A tryptophan on a strand stands out in this site on a DUF4254 domain-containing protein, where the rest of the surface comes from a helix and from loops rich in acidic residues. The binder is an 87-residue minibinder. All structures and binding effects described here are computed, and none has been measured in a laboratory.

Target sequence: MADRTPTVVELMAEHTDAFLWNRSPDQQPDDDYVVDPAALGISPELVARLATWNVEWSRRALDLGGPGDRVVEAAAWAREGLRLAHRLQNEFDALGHDIDVRCAHDDDPRPLRERRGP

Starting binder sequence: MSFEELSKKELIVGDGYYEDGTPFVKPYEDLYKELKEEANGKYTEKEVKILVVVFVRAAELAIKRKGSIDINKLIKNAFKFVDLILA

Here is the predicted structure of the unmutated complex.
Amino acid sequence: MADRTPTVVELMAEHTDAFLWNRSPDQQPDDDYVVDPAALGISPELVARLATWNVEWSRRALDLGGPGDRVVEAAAWAREGLRLAHRLQNEFDALGHDIDVRCAHDDDPRPLRERRGP
Amino acid sequence: MSFEELSKKELIVGDGYYEDGTPFVKPYEDLYKELKEEANGKYTEKEVKILVVVFVRAAELAIKRKGSIDINKLIKNAFKFVDLILA
């Protein structure tokens, strides 16, 4: 069906095996709302790190880990998410994609390209 | 969302459908029983509750983004993801 490259991609953890979401303002109802990073040429190493980051969130949210300081772990997890989002933006740019990356778990609304990486 | 929060509301209102076109609107208790039966003893009761959360979140996202869901595919994907996070 429609096979359009997204223009806005959001990194957002969820209880699914997907973590990249199409947020393009011009997307059509038949476009995929899940973005496949491998199909866009993102390195397998970054894809694996994103997947691990998402699983870590899901396990923590469902209380499957051992005891610990959940506030500190959540802050560290969110900081790692931002680092991964910056890296994803860099890989999209290097591949020539015109895609803006957003991180759902960071409060700064500026585009990542306008920010210093963490 | 926690299991406790989910158990207090009906799951899915709107455009979810089975393959035969019948609408999918289920209370949590009915979904839990169906998924427990589908799991056929593979999961503990706690793990079935996790399976429900995973399925509900996937269904809510699909309805929000596309307005409809492929129920069988979401169930299959929910089992796959639960196995991944329990591994």

The starting binder meets the target through its helices 3 and 4. Each step makes substitutions in the template, meaning the best design so far. Residues belong to the binder unless marked as the target's.

## Step 1: R57N and F81V

R57N with F81V is evaluated for binding, and the prediction is strongly unfavorable. In the template, R57 on helix 3 forms a salt bridge with target E14, while F81 on helix 4 lies against target H15, T16, D17 and S58. The variant cannot be placed reliably, and either substitution could be responsible. The template stays.

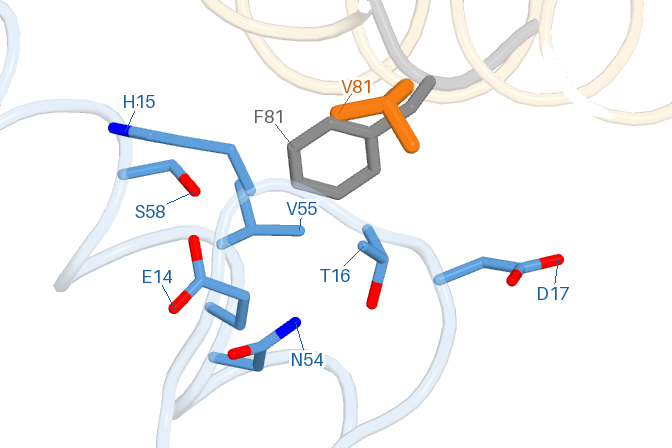
F81V, with the old side chain gray, the new one orange, and target residues including H15, T16 and S58 blue. The close-ups each come from a single predicted structure, whose polar contacts are dashed; the text counts only contacts that most of the models share.

## Step 2: I50Y and R65S

The I50Y, R65S variant behaves as a weaker binder in the model. On helix 3, Y50 trades contact with target L64 for target L62 and hydrogen bonds to target H15 and S58. S65 still touches target Y33 and removes a positive charge near target R23. These apparent gains do not explain the decline, and neither substitution is kept.

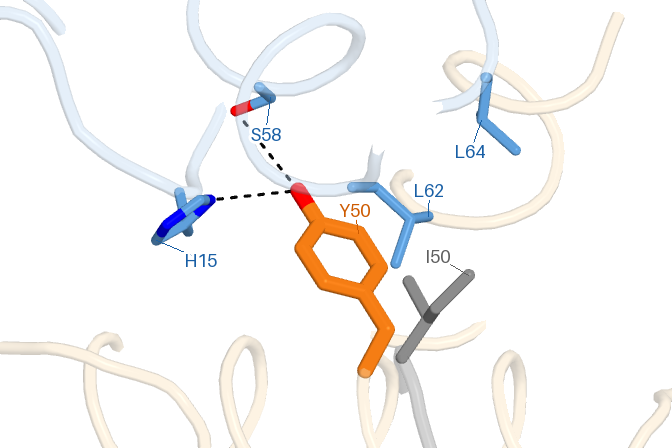
I50Y beside target H15, S58, L62 and L64.

## Step 3: E60I and L61M

E60I with L61M is flagged for a predicted affinity gain. On helix 3, L61 touches target E14 and W21, whereas M61 lies among target T16, A18, W21, Y33 and V34. Flexible, unbranched methionine may fit this largely hydrophobic patch better. A87 also gains a backbone hydrogen bond to target R59. Position 60 makes no lasting contact in either form, but its contribution cannot be separated. Both substitutions enter the template.

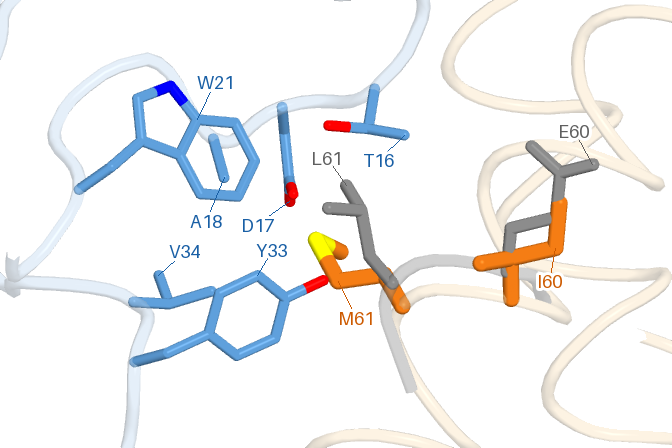
L61M and E60I near target W21, Y33 and V34, with the old binder laid onto the new pose.

## Step 4: K64Q and F81P

For K64Q with F81P, predicted binding is greatly weakened relative to the template. K64 on helix 3 ordinarily rests against target Y33, and F81 spans the target's H15 loop and S58 helix. No dependable complex emerges. Proline may distort helix 4, though its effect is not isolated, and both substitutions are dropped.

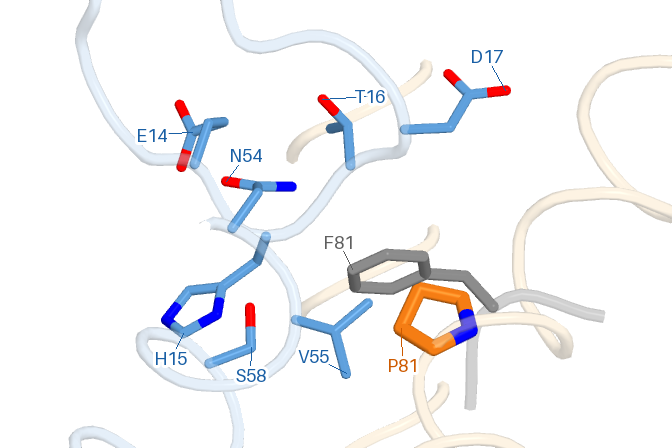
F81P near target H15, T16 and S58, with the variant laid onto the earlier design's pose.

## Step 5: F81R

F81R is evaluated alone, and the computed call is favorable. The ring's broad contact gives way to a focused one, with arginine touching target T16 and hydrogen bonding to its backbone. A long hydrogen bond donor plausibly suits this polar loop. Elsewhere, F3 and I85 reach target L62, and I85 leaves target L64. R81 joins the template.

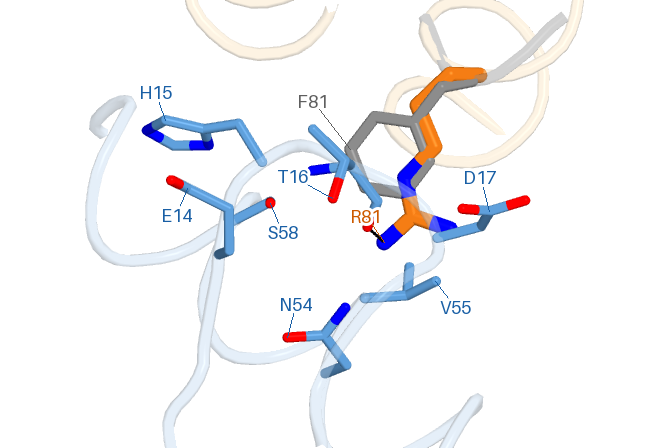
F81R among target residues including H15, T16, D17 and S58.

## Step 6: K64M and L84Y

The K64M, L84Y variant is modelled as a severely compromised binder. Template K64 touches target Y33, and L84 on helix 4 meets target V55 while making a backbone hydrogen bond to target R59. Tyrosine may be too bulky there, but the variant's placement is too uncertain to tell. The template is unchanged.

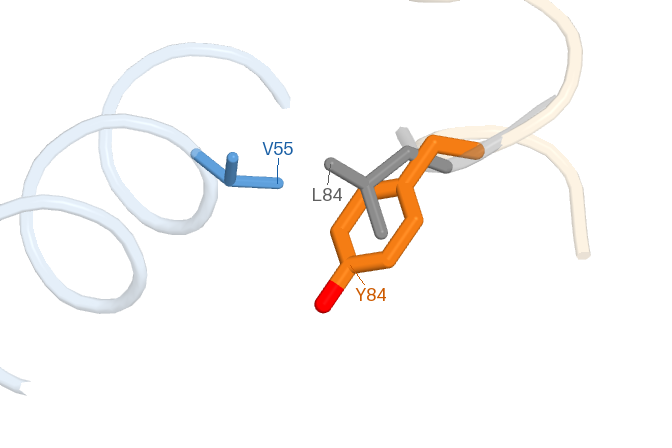
L84Y beside target V55.

## Step 7: R57M and K64A

R57M with K64A is flagged for a large predicted affinity loss. M57 still touches target E14 but gives up the salt bridge and the contact with target H15. A64 stays against target Y33, while M61 loses target V34. The missing charge pair is a likely contributor, and neither substitution is retained.

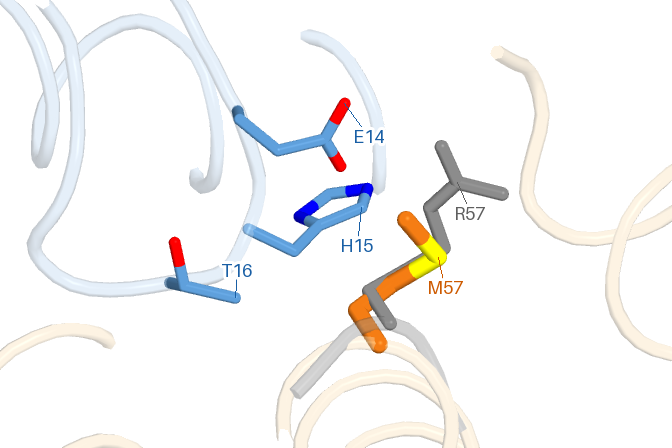
R57M beside target E14, H15 and T16.

## Step 8: R57L and A58D

With R57L and A58D, computed binding falls far below that of the template, which stays. L57 keeps target H15 but loses target E14. Next to it, A58 only grazes target T16, whereas D58 presses against it. Removing a positive charge and adding a negative one probably suits this acidic loop poorly.

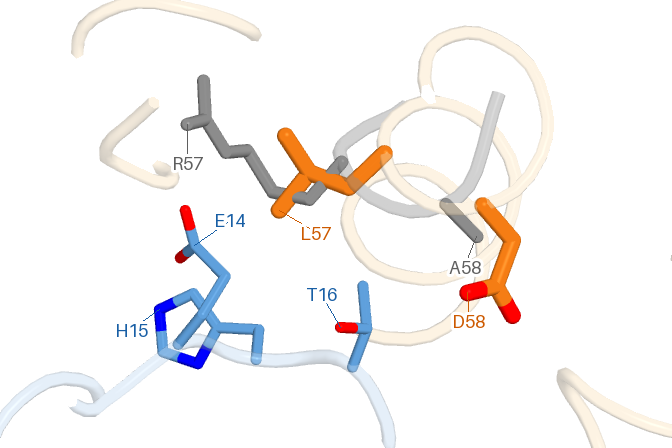
R57L and A58D beside target E14, H15 and T16.

## Step 9: R57M and R65K

R57M with R65K is assessed, and the prediction is strongly unfavorable. In the current template, these helix 3 arginines form salt bridges with target E14 and D32, respectively. Methionine cannot pair charges, and lysine has a shorter reach than arginine. The variant has no trustworthy bound structure and is set aside.

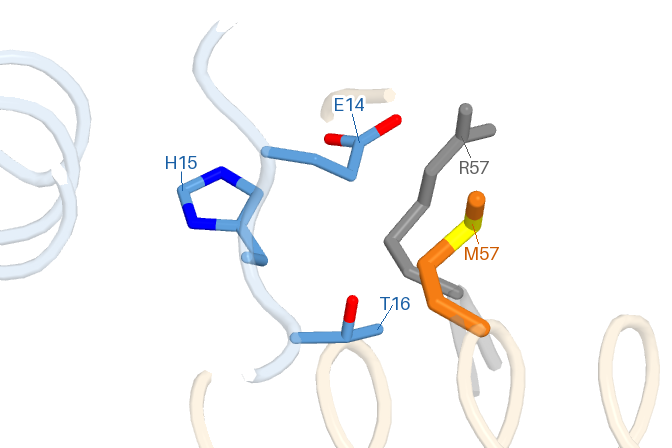
R57M near target E14, H15 and T16.

## Step 10: V54L and R57H

The V54L, R57H variant behaves as a poorer binder in the prediction. L54 on helix 3 makes fuller contact with target H15 than valine does, and H57 replaces the salt bridge to target E14 with a hydrogen bond. That remaining polar link may explain why the loss is milder than in the earlier variants lacking R57. The template stands.

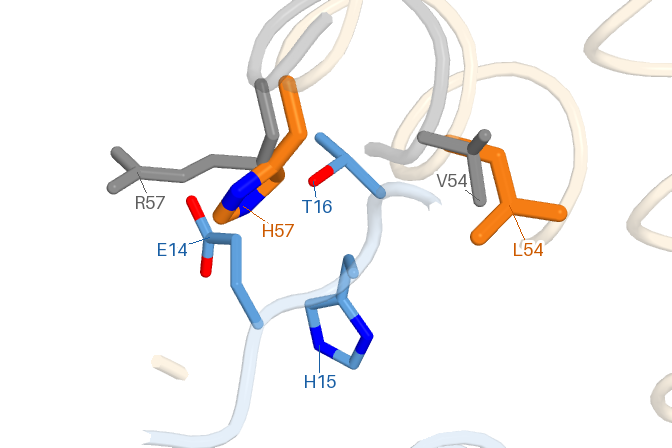
R57H and V54L beside target E14, H15 and T16.

## Step 11: R81K and I85N

R81K with I85N is flagged for a steep drop in expected affinity. Template R81 bonds to the backbone of target T16, and I85 on helix 4 lies along target S58, R59 and L62. Lysine may miss that bond, and asparagine offers less nonpolar surface. No reliable arrangement is available to test either idea, and both substitutions are discarded.

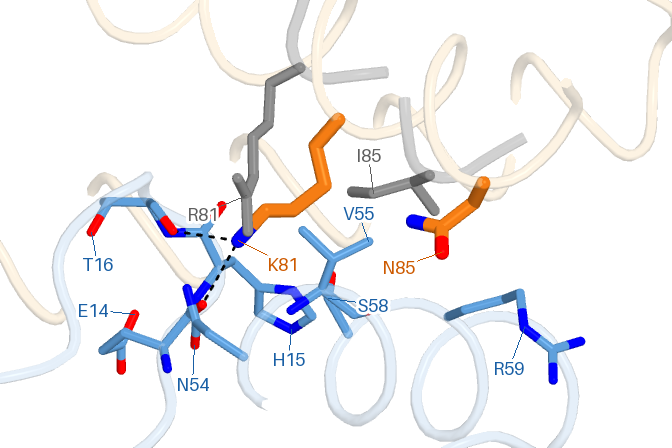
R81K and I85N near target T16, S58 and R59.

## Step 12: L86F

For L86F, predicted binding is much weaker than the template's. L86, at the end of helix 4, sits against target L64, and with phenylalanine the binder finds no convincing position. Both side chains are hydrophobic, so size or shape probably matters here. Leucine stays.

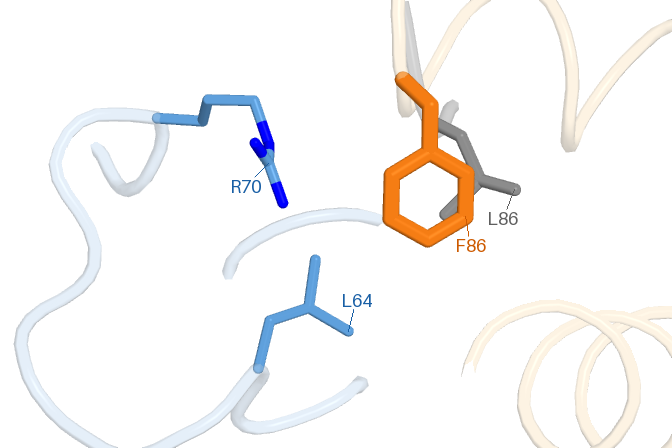
L86F beside target L64 and R70.

## Step 13: R65V and L84E

R65V and L84E are evaluated together, and the computed call is strongly unfavorable. Valine cannot reproduce the salt bridge from R65 to target D32, and glutamate puts a charge where L84 meets hydrophobic target V55. Either could explain why the complex is no longer well defined. Neither is carried forward.

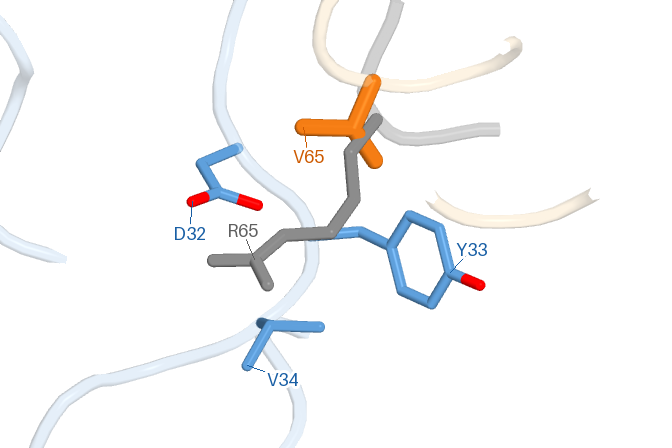
R65V near target D32, Y33 and V34, with the variant laid onto the earlier design's pose.

## Step 14: M61S and R65F

The M61S, R65F variant is predicted to be a far poorer binder. Serine is probably too small and polar to replace M61 beside target W21, and phenylalanine lacks the charge that pairs R65 with target D32. The new contacts cannot be assigned with confidence, and the template remains.

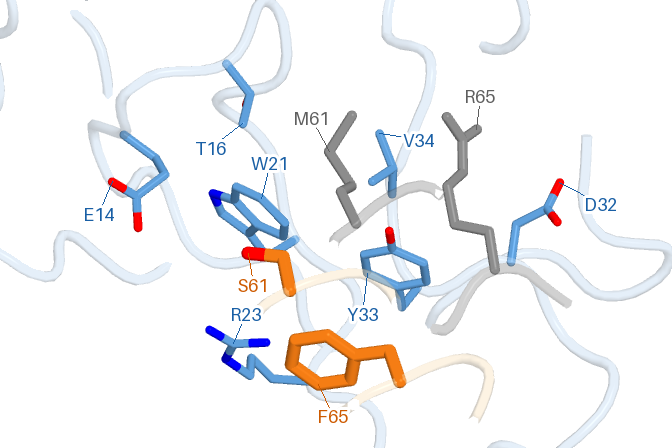
M61S and R65F near target W21, D32, Y33 and V34.

## Step 15: K46E and R81E

K46E with R81E is flagged for a large computed affinity loss. Template K46 on helix 3 skims target D63 and L64, while R81 engages target T16, between target E14 and D17. Both charge reversals could bring repulsion from acidic loops, although the variant's geometry is unresolved. Both are dropped.

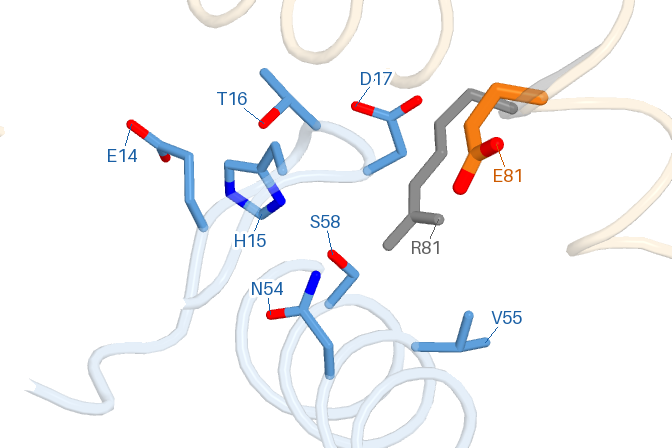
R81E near target E14, T16 and D17, with the variant laid onto the earlier design's pose.

## Step 16: M61F

With M61F, modelled binding is greatly weakened relative to the template. Methionine fits among target T16, A18, W21, Y33 and V34, but the phenylalanine variant cannot be positioned with any certainty. A rigid ring may be unable to follow the same contour. M61 stays.

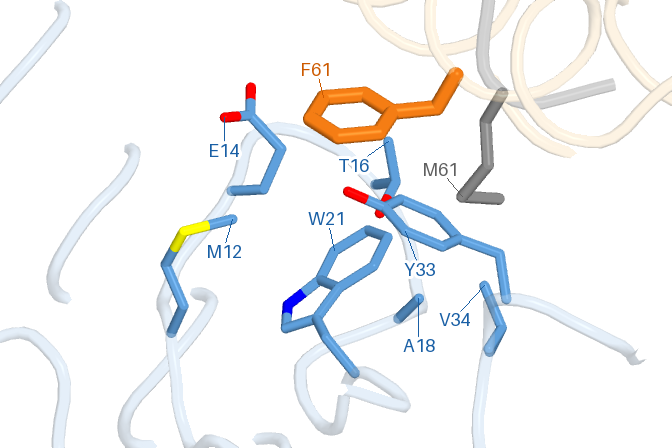
M61F among target residues including A18, W21, Y33 and V34.

## Step 17: E38S and A87S

E38S with A87S is assessed, and the prediction is favorable. Position 38 on helix 2 has no persistent target contact before or after, and terminal S87 keeps alanine's backbone hydrogen bond to target R59. F3 loses target L62, and I85 loses its packing against target R59. The contacts do not explain the gain. Both substitutions join the template.

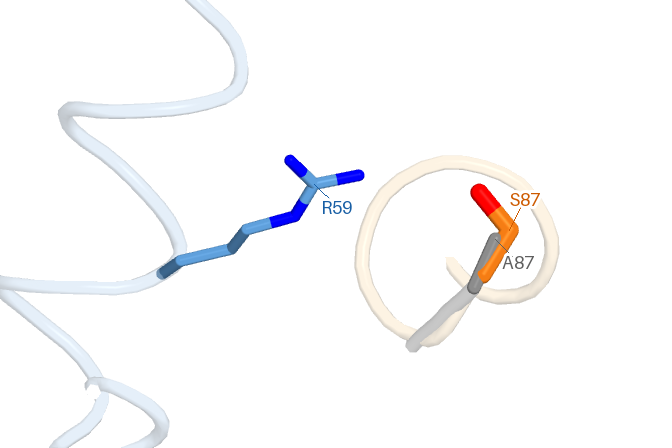
A87S beside target R59.

## Step 18: K46M and K64M

The K46M, K64M variant behaves as a much weaker binder in the model. M46 loses lysine's light contact with target L62, D63 and L64, while M64 still meets target Y33. These shifts are small, so the loss of positive charge facing an acidic target may matter more. Both lysines stay.

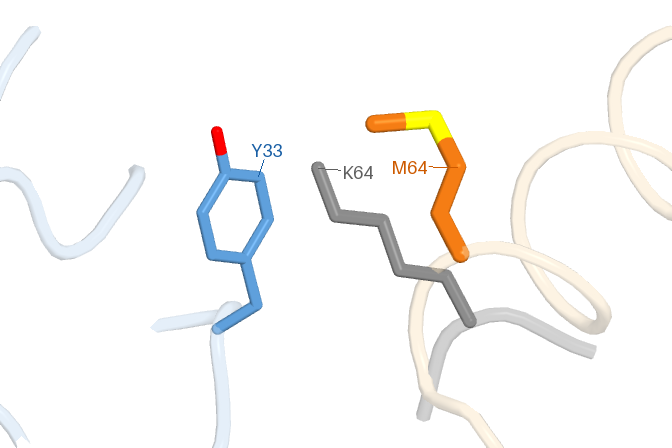
K64M beside target Y33.

## Step 19: V54I and L86A

V54I with L86A is flagged for a large loss of predicted affinity. I54, like valine, only brushes target H15. A86 no longer reaches target L64, and L84 loses its backbone hydrogen bond to target R59. Loosening this end of helix 4 may outweigh new bonds from R81 to target S58 and the target E14 backbone. The template is retained.

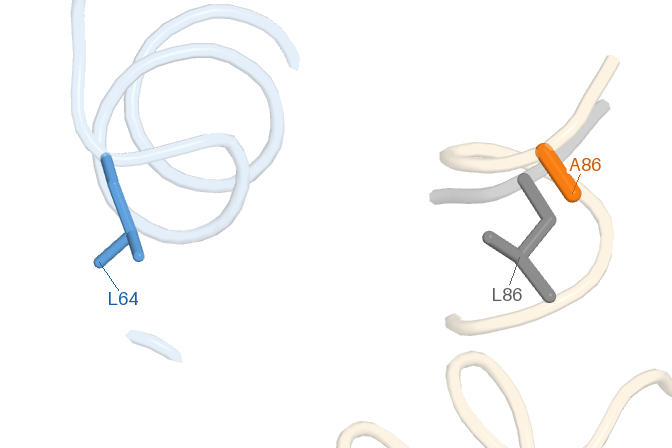
L86A beside target L64.

## What the target wants

The best design is the template from step 17, carrying E38S, E60I, L61M, F81R and A87S. It is predicted to bind far better than the start, and its interface is modelled with confidence.

Final binder sequence: MSFEELSKKELIVGDGYYEDGTPFVKPYEDLYKELKESANGKYTEKEVKILVVVFVRAAIMAIKRKGSIDINKLIKNAFKRVDLILS

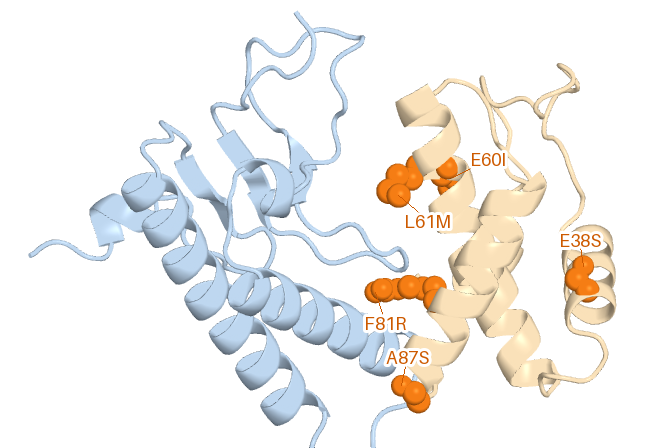
The final complex, with the target pale blue, the binder pale orange, and side chains that differ from the start as orange spheres.

On helix 3, the predictions favor arginines at 57 and 65 to pair with target E14 and D32, and a flexible methionine at 61 for the patch around target W21. I50 and V53 supply nonpolar contact with target L62, and K64 lies against target Y33. On helix 4, they favor arginine at 81 to bond with the target T16 backbone, and aliphatic L84, I85 and L86 against target V55, L62 and L64. Backbone hydrogen bonds tie this end of the binder to target R59.

The predictions argue most directly against phenylalanine at 61 or 86, each tested alone. Paired substitutions further suggest avoiding the loss of positive charge at the interface, new acidic side chains facing the target, and small or polar replacements at the hydrophobic contacts.